# Editing a nanobody against a DUF4352 domain

The surface this nanobody covers is a stretch of beta strands and neighbouring loops, where greasy and aromatic side chains lie among charged ones. It belongs to a DUF4352 domain-containing protein from Actinomycetota.

Target sequence: MADGYSGPVRILDTNGILLTVGTVDLTPEEGGSWGGKLRVFDNTGVAGKALRVGLVIPDGPTVTAQLDPHSVDGEFAISEVFGVGPAPF

Starting nanobody: QVQLVESGGGSVQAGGSLRLSCAASGNVLRVVMMGWFRQGPGKEREGVASILVGGTVAYYTDSVKGRFTISQDNAKNTIYLQMNSLKPEDTAMYFCAGARELYPGVAPESDYDYWGRGTQVTVSS

Here is the predicted structure of the unmutated complex.
Amino acid sequence: MADGYSGPVRILDTNGILLTVGTVDLTPEEGGSWGGKLRVFDNTGVAGKALRVGLVIPDGPTVTAQLDPHSVDGEFAISEVFGVGPAPF
Amino acid sequence: QVQLVESGGGSVQAGGSLRLSCAASGNVLRVVMMGWFRQGPGKEREGVASILVGGTVAYYTDSVKGRFTISQDNAKNTIYLQMNSLKPEDTAMYFCAGARELYPGVAPESDYDYWGRGTQVTVSS
């Protein structure tokens, strides 16, 4: 599928330090933007926070995104992902 | 591909300790959960412990809580299983496994994508 990325991701702070690991579902949007959802275990350093992060895509680039908290689903916290710059796909 | 290689198995008397290691190589960024499974003689393979790669979240099956500790060294892409107060019932082939998805708890083997060849642990009375 050429339209997005779903799978594992490392989440970095603005200094490149690992915050946690999770999974994403990312898609392109009109106008060249991109975004989607990030899923991490609740009680991680990312859960429930609005953060600017790096997302490390396996076999791909590290991209920048803004995360906003969305919901909790069982033991997972869901954040919305708003991509910054070019999509990694 | 991801390759998983276990080591540290052996024979000990009941009450003894062993430390297992599992080194991951290849496309390790694809792995978000790692864990240990075991298969005793004539038994189905069962989950023992799991850990979030790069994090502190860990889970254990009830029969090993308080005796076994899973840990990791992220720089070496390696997880460990420290096994204390070993019992004859812990005798099994121990397997390292990795998953591409997040799973709370000690998930069934069908949820794991990558497997090592196993290392034997034998506990004599």
């Amino acid at each position: 599928m050429a339209d997005g990325y779903s799978g594992p991701v490392r989440i970095l702070d603005t200094n490149g330090i690992l915050l946690t690991v999770g999974t994403v579902d990312l898609t392109p949007e009109e106008g060249g933007s991109w975004g989607g959802k990030l899923r991490v275990f609740d009680n991680t350093g990312v859960a429930g926070k609005a953060l600017r992060v790096g997302l490390v895509i396996p076999d791909g680039p590290t991209v920048t995104a803004q995360l906003d908290p969305h919901s909790v689903d069982g033991e997972f916290a869901i954040s919305e992902v708003f991509g910054v710059g070019p999509a990694p796909f | 591909q991801v390759q998983l290689v276990e080591s540290g198995g052996g024979s000990v008397q009941a009450g003894g300790s062993l430390r297992l290691s599992c080194a991951a190589s290849g496309n390790v960024l694809r792995v978000v959960m790692m864990g240990w499974f075991r298969q005793g003689p004539g038994k189905e393979r069962e989950g023992v412990a799991s850990i979030l790669v790069g994090g502190t979240v860990a889970y254990y099956t009830d029969s090993v809580k308080g005796r076994f500790t899973i840990s990791q060294d992220n720089a070496k892409n390696t997880i460990y299983l420290q096994m204390n107060s070993l019992k004859p019932e812990d005798t099994a082939m121990y397997f390292c496994a990795g998953a591409r998805e997040l799973y709370p708890g000690v998930a069934p083997e069908s949820d794991y994508d990558y497997w090592g060849r196993g290392t034997q642990v034998t506990v004599s009375s």

Every structure here is computed rather than measured, as is every verdict on whether binding rises, falls or holds. Numbering runs sequentially along each chain, without an antibody scheme. Edited residues are always the binder's, and each step starts from the running best.

## Step 1: N27E, L52H, V53F

Leu52 in CDR2 rests on the target's Phe41. Asn27 in CDR1 grazes the target's Asp59, and Val53 brushes its Arg10 and Val21. Is the variant predicted to bind more tightly or more loosely?

Result: Much more loosely. It has no reliable placement on the target, so contacts cannot identify a culprit.

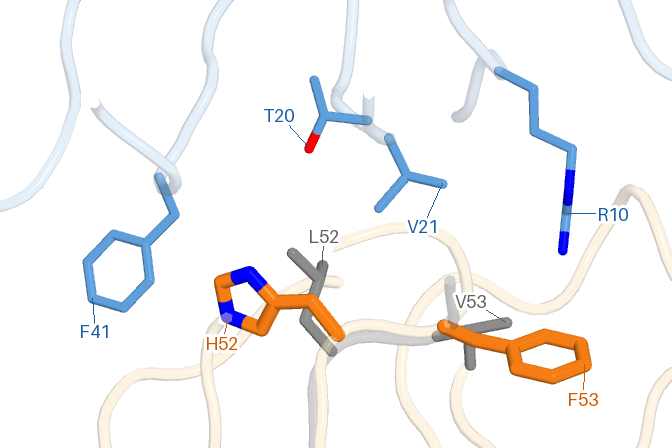
L52H and V53F near Arg10, Val21 and Phe41, with old side chains gray, new ones orange and target residues blue. Here and below, any dashes link polar atoms that lie close in one sampled model; only those that persist from model to model count as bonds in the text.

## Step 2: V32M, L52Y, E101R

Val32 in CDR1 lies against the target's Pro8 and Val21, and Leu52 against its Phe41. Glu101 in CDR3 hardly reaches the target's Thr23. Does predicted affinity rise or fall?

Result: It falls steeply, and the binding position becomes uncertain. Crowding or the charge reversal could be responsible.

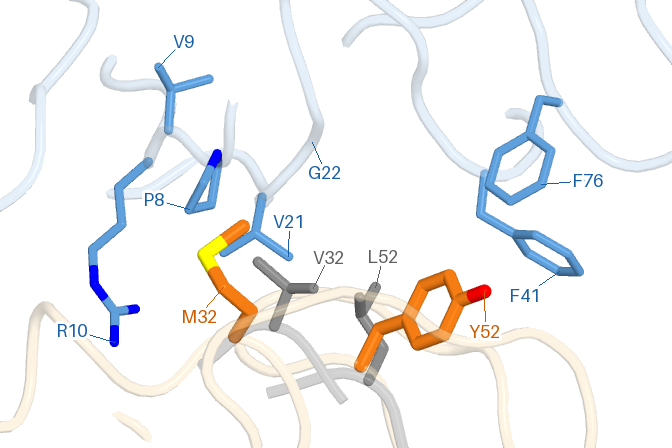
V32M and L52Y beside the target's Pro8, Val21 and Phe41.

## Step 3: L29I, R100F, P104L

Leu29 in CDR1 touches the target's Arg10 and Pro58, hydrogen-bonding to Arg10 through the backbone. In CDR3, Arg100 skims the target's Pro8 and Thr23, while Pro104 meets its Phe41, Glu75 and Phe76. Are these edits predicted to harm or help?

Result: They harm, apparently. No dependable complex emerges to show why.

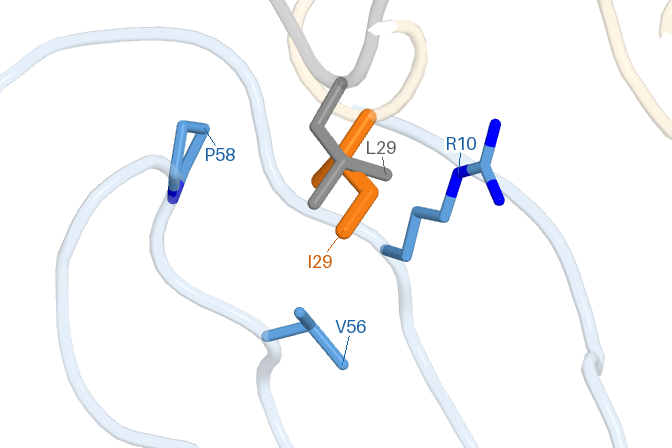
L29I near the target's Arg10, Val56 and Pro58.

## Step 4: L102S

Leu102 in CDR3 nestles among the target's Gly22, Val40, Phe41 and Phe76. Is serine a predicted improvement?

Result: No, a big setback, with no settled binding position. Small, polar serine probably leaves this greasy pocket unfilled.

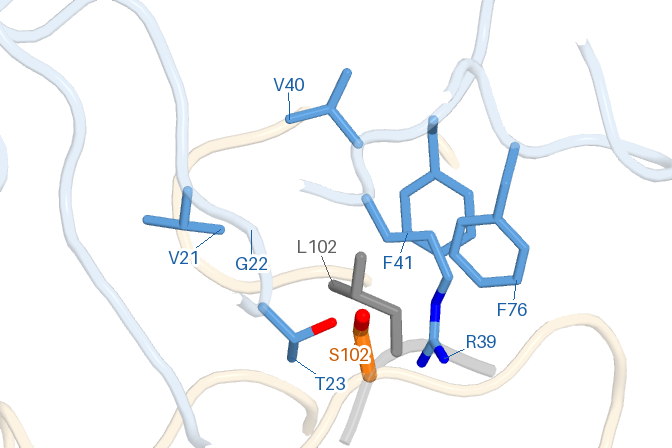
L102S among the target's Gly22, Val40, Phe41 and Phe76.

## Step 5: L29V, L52Y, L102F

These leucines contact the target at Arg10 and Pro58, at Phe41, and in the greasy pocket, respectively. Is modelled binding tighter or looser?

Result: Far looser, with no trustworthy placement. Shape may matter as much as hydrophobicity, though the edits cannot be separated.

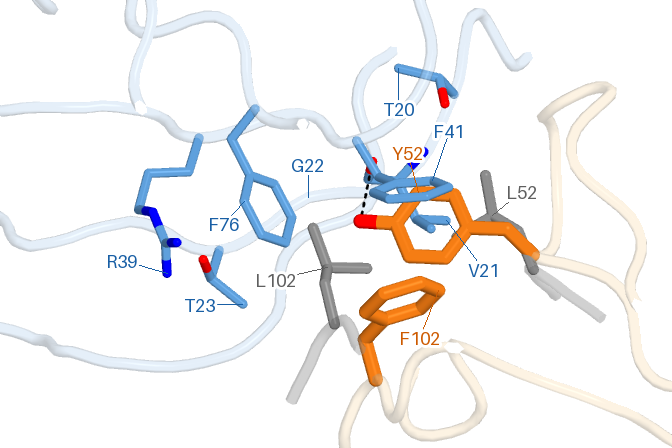
L102F and L52Y around the target's Val21, Phe41 and Phe76.

## Step 6: V57I

Val57 in CDR2 leans on the target's Phe41. Is isoleucine expected to gain or lose affinity?

Result: It gains, and V57I enters the running best. Ile57 touches the same ring, and its extra carbon probably improves the fit while preserving valine's branching near the backbone.

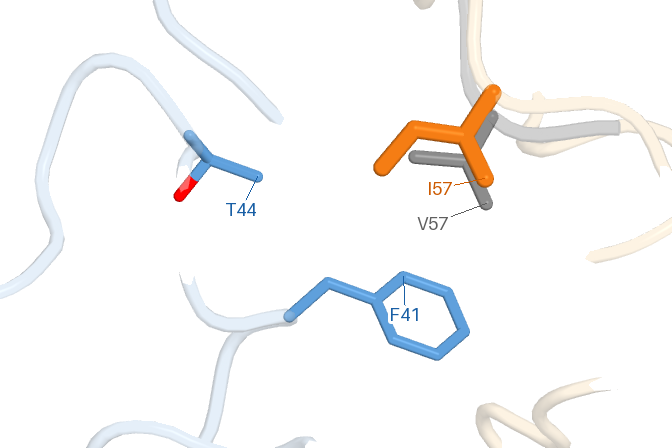
V57I beside the target's Phe41 and Thr44.

## Step 7: L29Y, V31Y, L102K

Leu29 and Val31 make backbone hydrogen bonds to the target's Arg10, and Leu102 fills the pocket. Is this set harmful or helpful in the prediction?

Result: Very harmful, leaving the placement unresolved. Burying lysine's charge would be costly, and the tyrosines might also disturb CDR1.

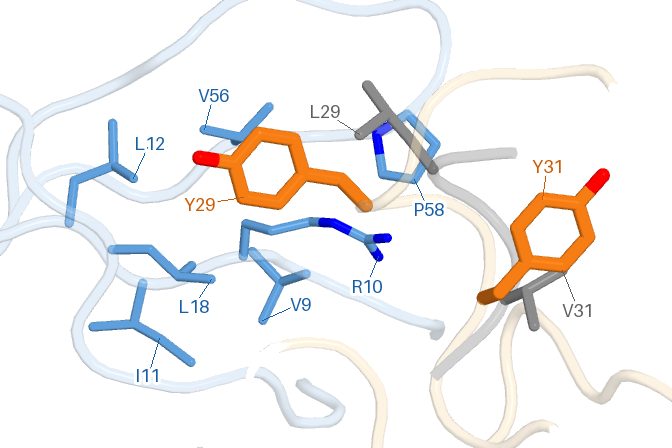
L29Y and V31Y near the target's Arg10 and Pro58, with the variant laid onto the earlier design's pose.

## Step 8: L102Y

Leu102 again starts against the target's Gly22, Val40, Phe41 and Phe76. Is tyrosine predicted to improve on it?

Result: No, it is much worse, with no convincing complex. Together with serine, this suggests a pocket that wants a medium-sized, nonpolar occupant.

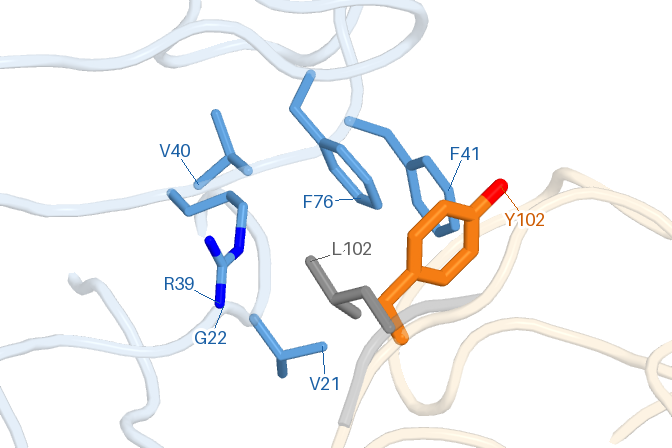
L102Y near the target's Val40, Phe41 and Phe76, with the variant laid onto the earlier design's pose.

## Step 9: G54L, Y59F, P104S

In CDR2, Gly54 scarcely meets the target's Leu18, and Tyr59 now only brushes its Phe41 and Glu75. Pro104 contacts the target's Phe41, Glu75 and Phe76. Is predicted binding tighter or looser?

Result: Tighter, and all three edits carry forward. Leu54 reaches the target's Arg10, Leu18 and Val21, Phe59 settles against Phe41, and Ser104 hydrogen-bonds to Glu75. Together these seem to outweigh the loss of backbone bonds from the binder's Leu29 and Val31 to Arg10.

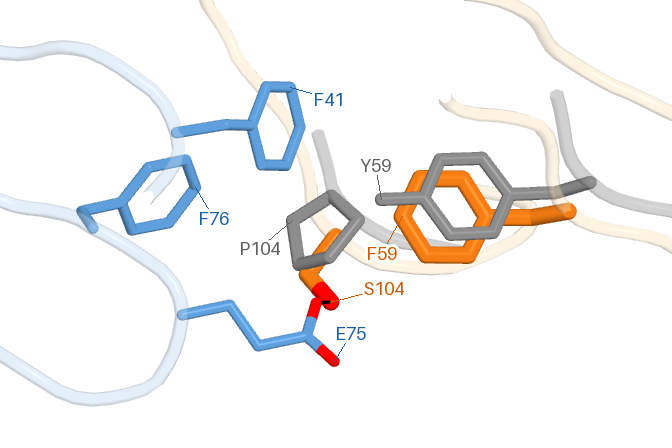
P104S and Y59F beside the target's Phe41, Glu75 and Phe76.

## Step 10: L54R, F59G, Y103W

Leu54 covers the target's Arg10, Leu18 and Val21, and Phe59 its Phe41. Tyr103 in CDR3 just skims the target's Phe41 and Phe76. Is affinity predicted to grow or shrink?

Result: It shrinks sharply. Arg54 still touches Leu18 but brings positive charge close to Arg10, Gly59 makes no lasting contact, and Trp103 stays marginal. Repulsion and lost packing plausibly both contribute.

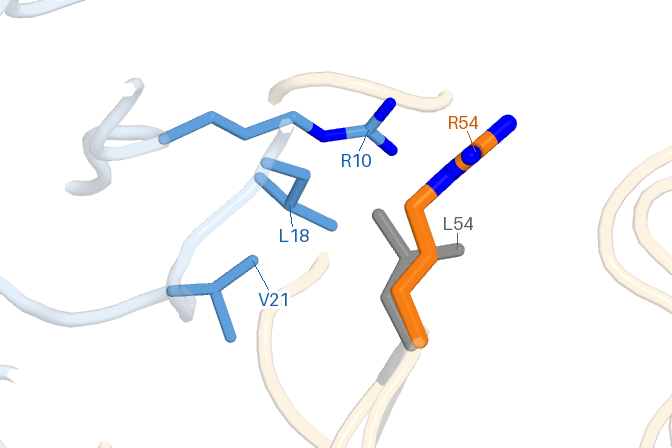
L54R near the target's Arg10, Leu18 and Val21.

## Step 11: L29W, I57V, Y103L

Leu29 rests against the target's Arg10 and Pro58, and Ile57 against its Phe41, while Tyr103 is peripheral. Does the model find harm or help?

Result: Considerable harm. Trp29 trades Arg10 for a hydrogen bond to the target's Asp59, keeping Pro58. Val57 and Leu103 retain their predecessors' partners, but undoing step 6 probably contributes to the loss.

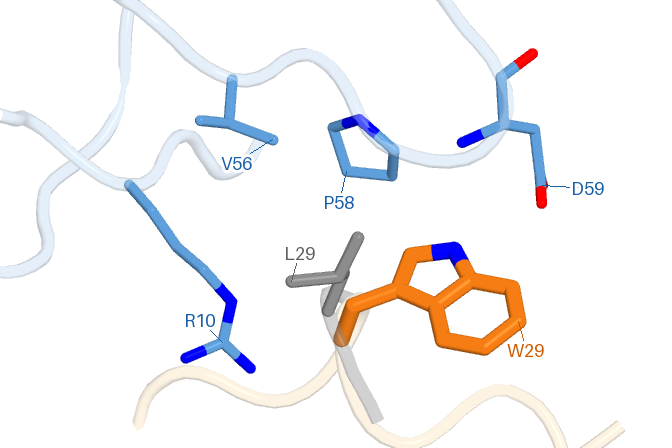
L29W near the target's Arg10, Pro58 and Asp59.

## Step 12: N27Y, L52W, I57L

Asn27 lies at the fringe by the target's Asp59, while Leu52 and Ile57 share its Phe41. Is this a predicted advance?

Result: No, a long way backward, without a credible placement. Tryptophan may overcrowd Phe41, though either other edit could matter.

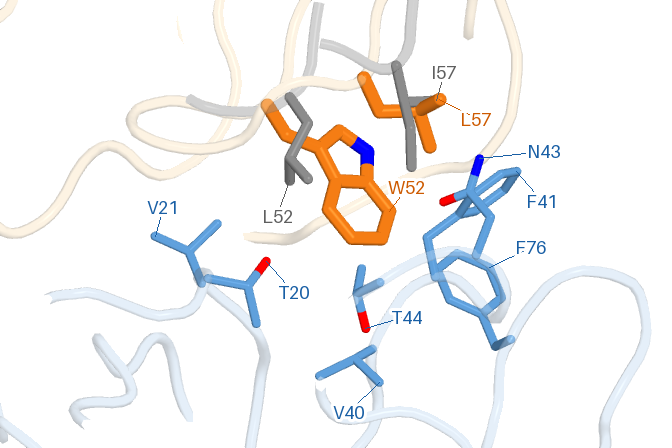
L52W and I57L around the target's Val21, Phe41 and Asn43.

## Step 13: R30N

Arg30 in CDR1 forms a salt bridge with the target's Asp59. Should asparagine bind more tightly or more loosely, by prediction?

Result: More tightly, so R30N is kept. Asn30 gives up the bridge and lies against the target's Pro58. The contacts do not fully explain the gain, though salt bridges exposed to water are often worth little.

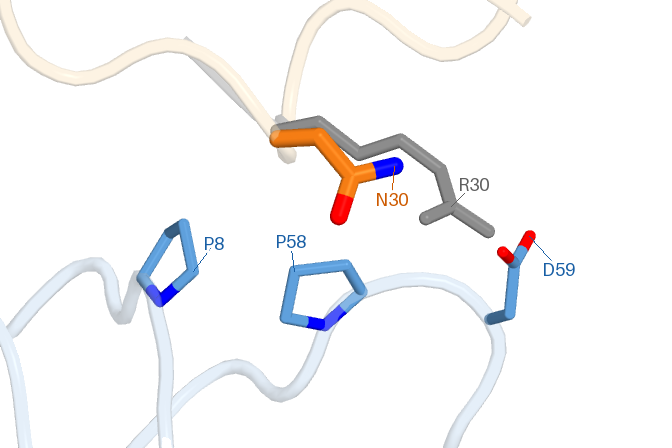
R30N beside the target's Pro58 and Asp59.

## Step 14: L102A

Leu102 occupies its pocket and now also makes a backbone hydrogen bond to the target's Arg39. Does alanine gain or lose computed affinity?

Result: It loses. Ala102 keeps that bond and touches Phe41 and Phe76, but no longer Gly22 or Val40. Other contacts shift too, with the binder's Met33 leaving Phe41. Alanine seems suitably nonpolar but too short.

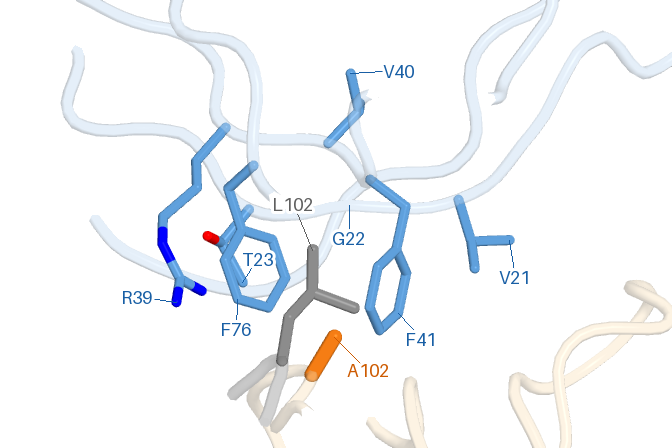
L102A among the target's Gly22, Arg39, Val40, Phe41 and Phe76.

## Step 15: N27G, N30H, L54Y

Asn27 grazes the target's Asp59, Asn30 touches its Pro58, and Leu54 spans its Arg10, Leu18 and Val21. Are these edits expected to hurt or help?

Result: They help, apparently, and all join the running best. Tyr54 lies along the target's Leu18, Leu19 and Thr20, hydrogen-bonding to the Leu18 backbone. His30 keeps Pro58 and hydrogen-bonds to Asp59, while Gly27 has no stable partner.

The binder's Val28, Leu29 and Val31 gain backbone bonds to Arg10, although its Glu101 loses a salt bridge to the target's Arg39. A better-seated CDR1 may contribute, but no single edit can claim the credit.

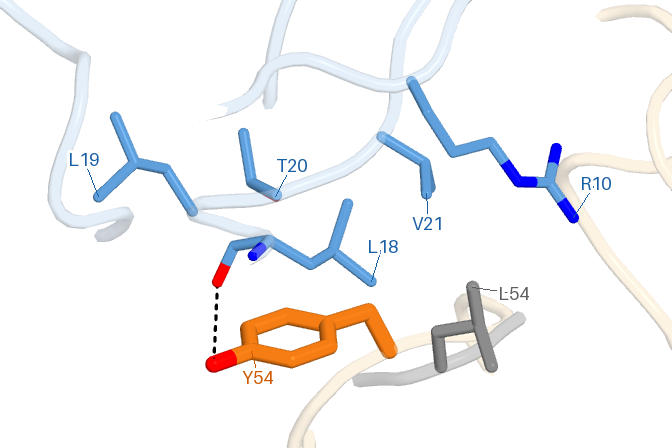
L54Y near the target's Arg10, Leu18, Leu19 and Thr20.

## Step 16: I57T, F59Y, R100T

Ile57 and Phe59 press against the target's Phe41, and Arg100 against its Pro8. Does the prediction improve?

Result: No, it worsens. Those contacts survive, Thr57 and Tyr59 add hydrogen bonds to the target's Asn43 and Glu75, and Glu101 regains its salt bridge. However, Ser104 loses its Glu75 bond, and Val53 and Tyr54 lose some packing. The polar gains apparently fail to compensate.

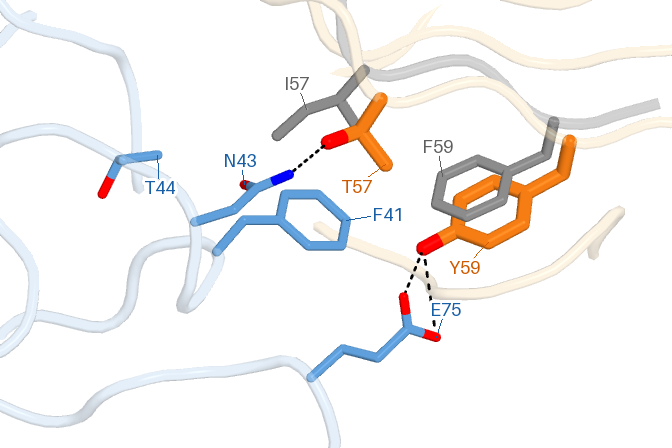
F59Y and I57T beside the target's Phe41, Asn43 and Glu75.

## Step 17: L29P, I57L, L102D

Leu29 bonds to the target's Arg10, Ile57 meets its Phe41, and Leu102 sits in the pocket. Is the modelled grip tighter or looser?

Result: Much looser, with no clear binding position. Proline lacks a backbone NH and aspartate is costly to bury, so there are several suspects.

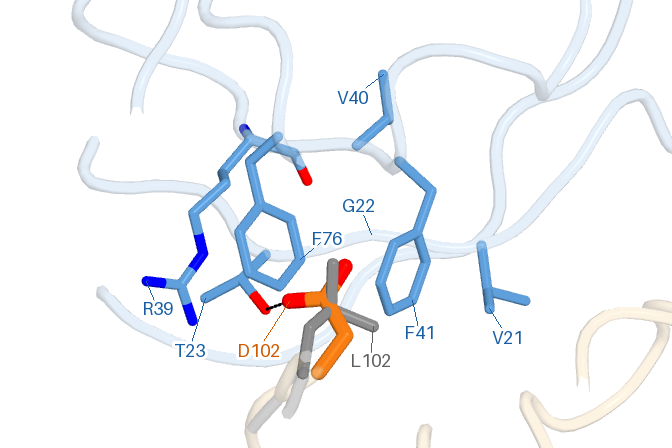
L102D among the target's Arg39, Val40, Phe41 and Phe76.

## Step 18: L29W

Leu29 contacts the target's Arg10 and Pro58 and shares a backbone bond with Arg10. Does tryptophan alone raise or lower predicted affinity?

Result: It lowers it. Trp29 touches both residues, but the backbone bonds from binder positions 28, 29 and 31 disappear, even as Tyr54 gains a hydrogen bond to Arg10. The bulky ring probably unseats CDR1.

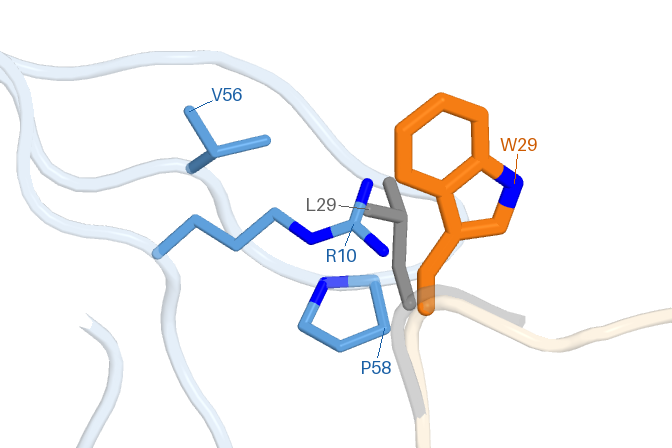
L29W near the target's Arg10, Val56 and Pro58.

## Step 19: L52F, I57Y, L102F

Leu52 touches the target's Val21 and Phe41, Ile57 its Phe41, and Leu102 the pocket. Are aromatic replacements predicted to be harmful or helpful?

Result: Strongly harmful. Each keeps its partners, Tyr57 adding the target's Asn43 and Phe102 its Val21, while the binder's Met33 leaves Phe41. The contacts hardly explain so large a loss, though crowding is plausible.

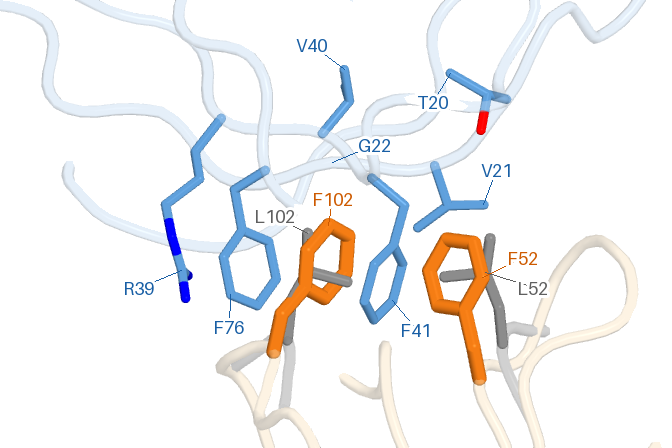
L102F and L52F around the target's Val21, Phe41 and Phe76.

## The best design

The design from step 15 is best overall, carrying N27G, R30H, G54Y, V57I, Y59F and P104S. It is predicted to bind far better than the start, with a confidently modelled interface.

Final sequence: QVQLVESGGGSVQAGGSLRLSCAASGGVLHVVMMGWFRQGPGKEREGVASILVYGTIAFYTDSVKGRFTISQDNAKNTIYLQMNSLKPEDTAMYFCAGARELYSGVAPESDYDYWGRGTQVTVSS

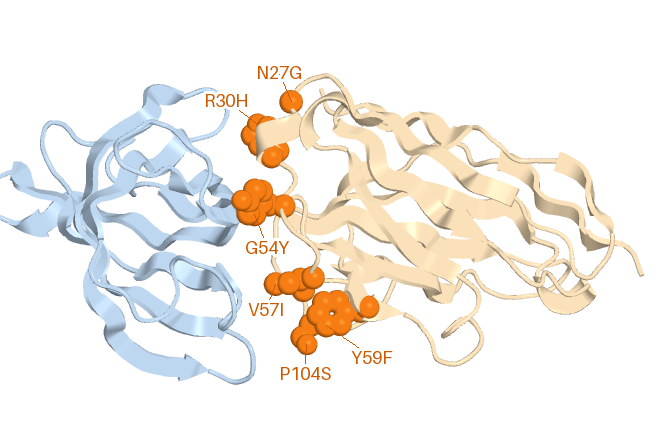
The final complex, with the target pale blue, the binder pale orange and side chains that differ from the start as orange spheres.

## What this target wants

The predictions favor a snug hydrophobic cluster around the target's Phe41, built from the binder's Met33, Leu52, Ile57, Phe59 and Leu102. Leucine at 102 has the clearest support, since serine, alanine and tyrosine each do worse alone. Isoleucine beats valine at 57. Every replacement of Leu52 accompanies a large loss, though never in isolation.

In CDR1, they favor a backbone seated against the target's Arg10, with leucine at 29 and Val32 covering the target's Pro8 and Val21. Binder position 30 does not need a salt bridge. At the edges, the best design uses hydrogen-bonding side chains, each introduced alongside other edits: His30 to the target's Asp59, Tyr54 to its Leu18 backbone and Ser104 to its Glu75.

The predictions argue against tryptophan at binder position 29 and against small or polar residues at 102. More tentatively, they discourage positive charge beside the target's Arg10 and further rings around its Phe41.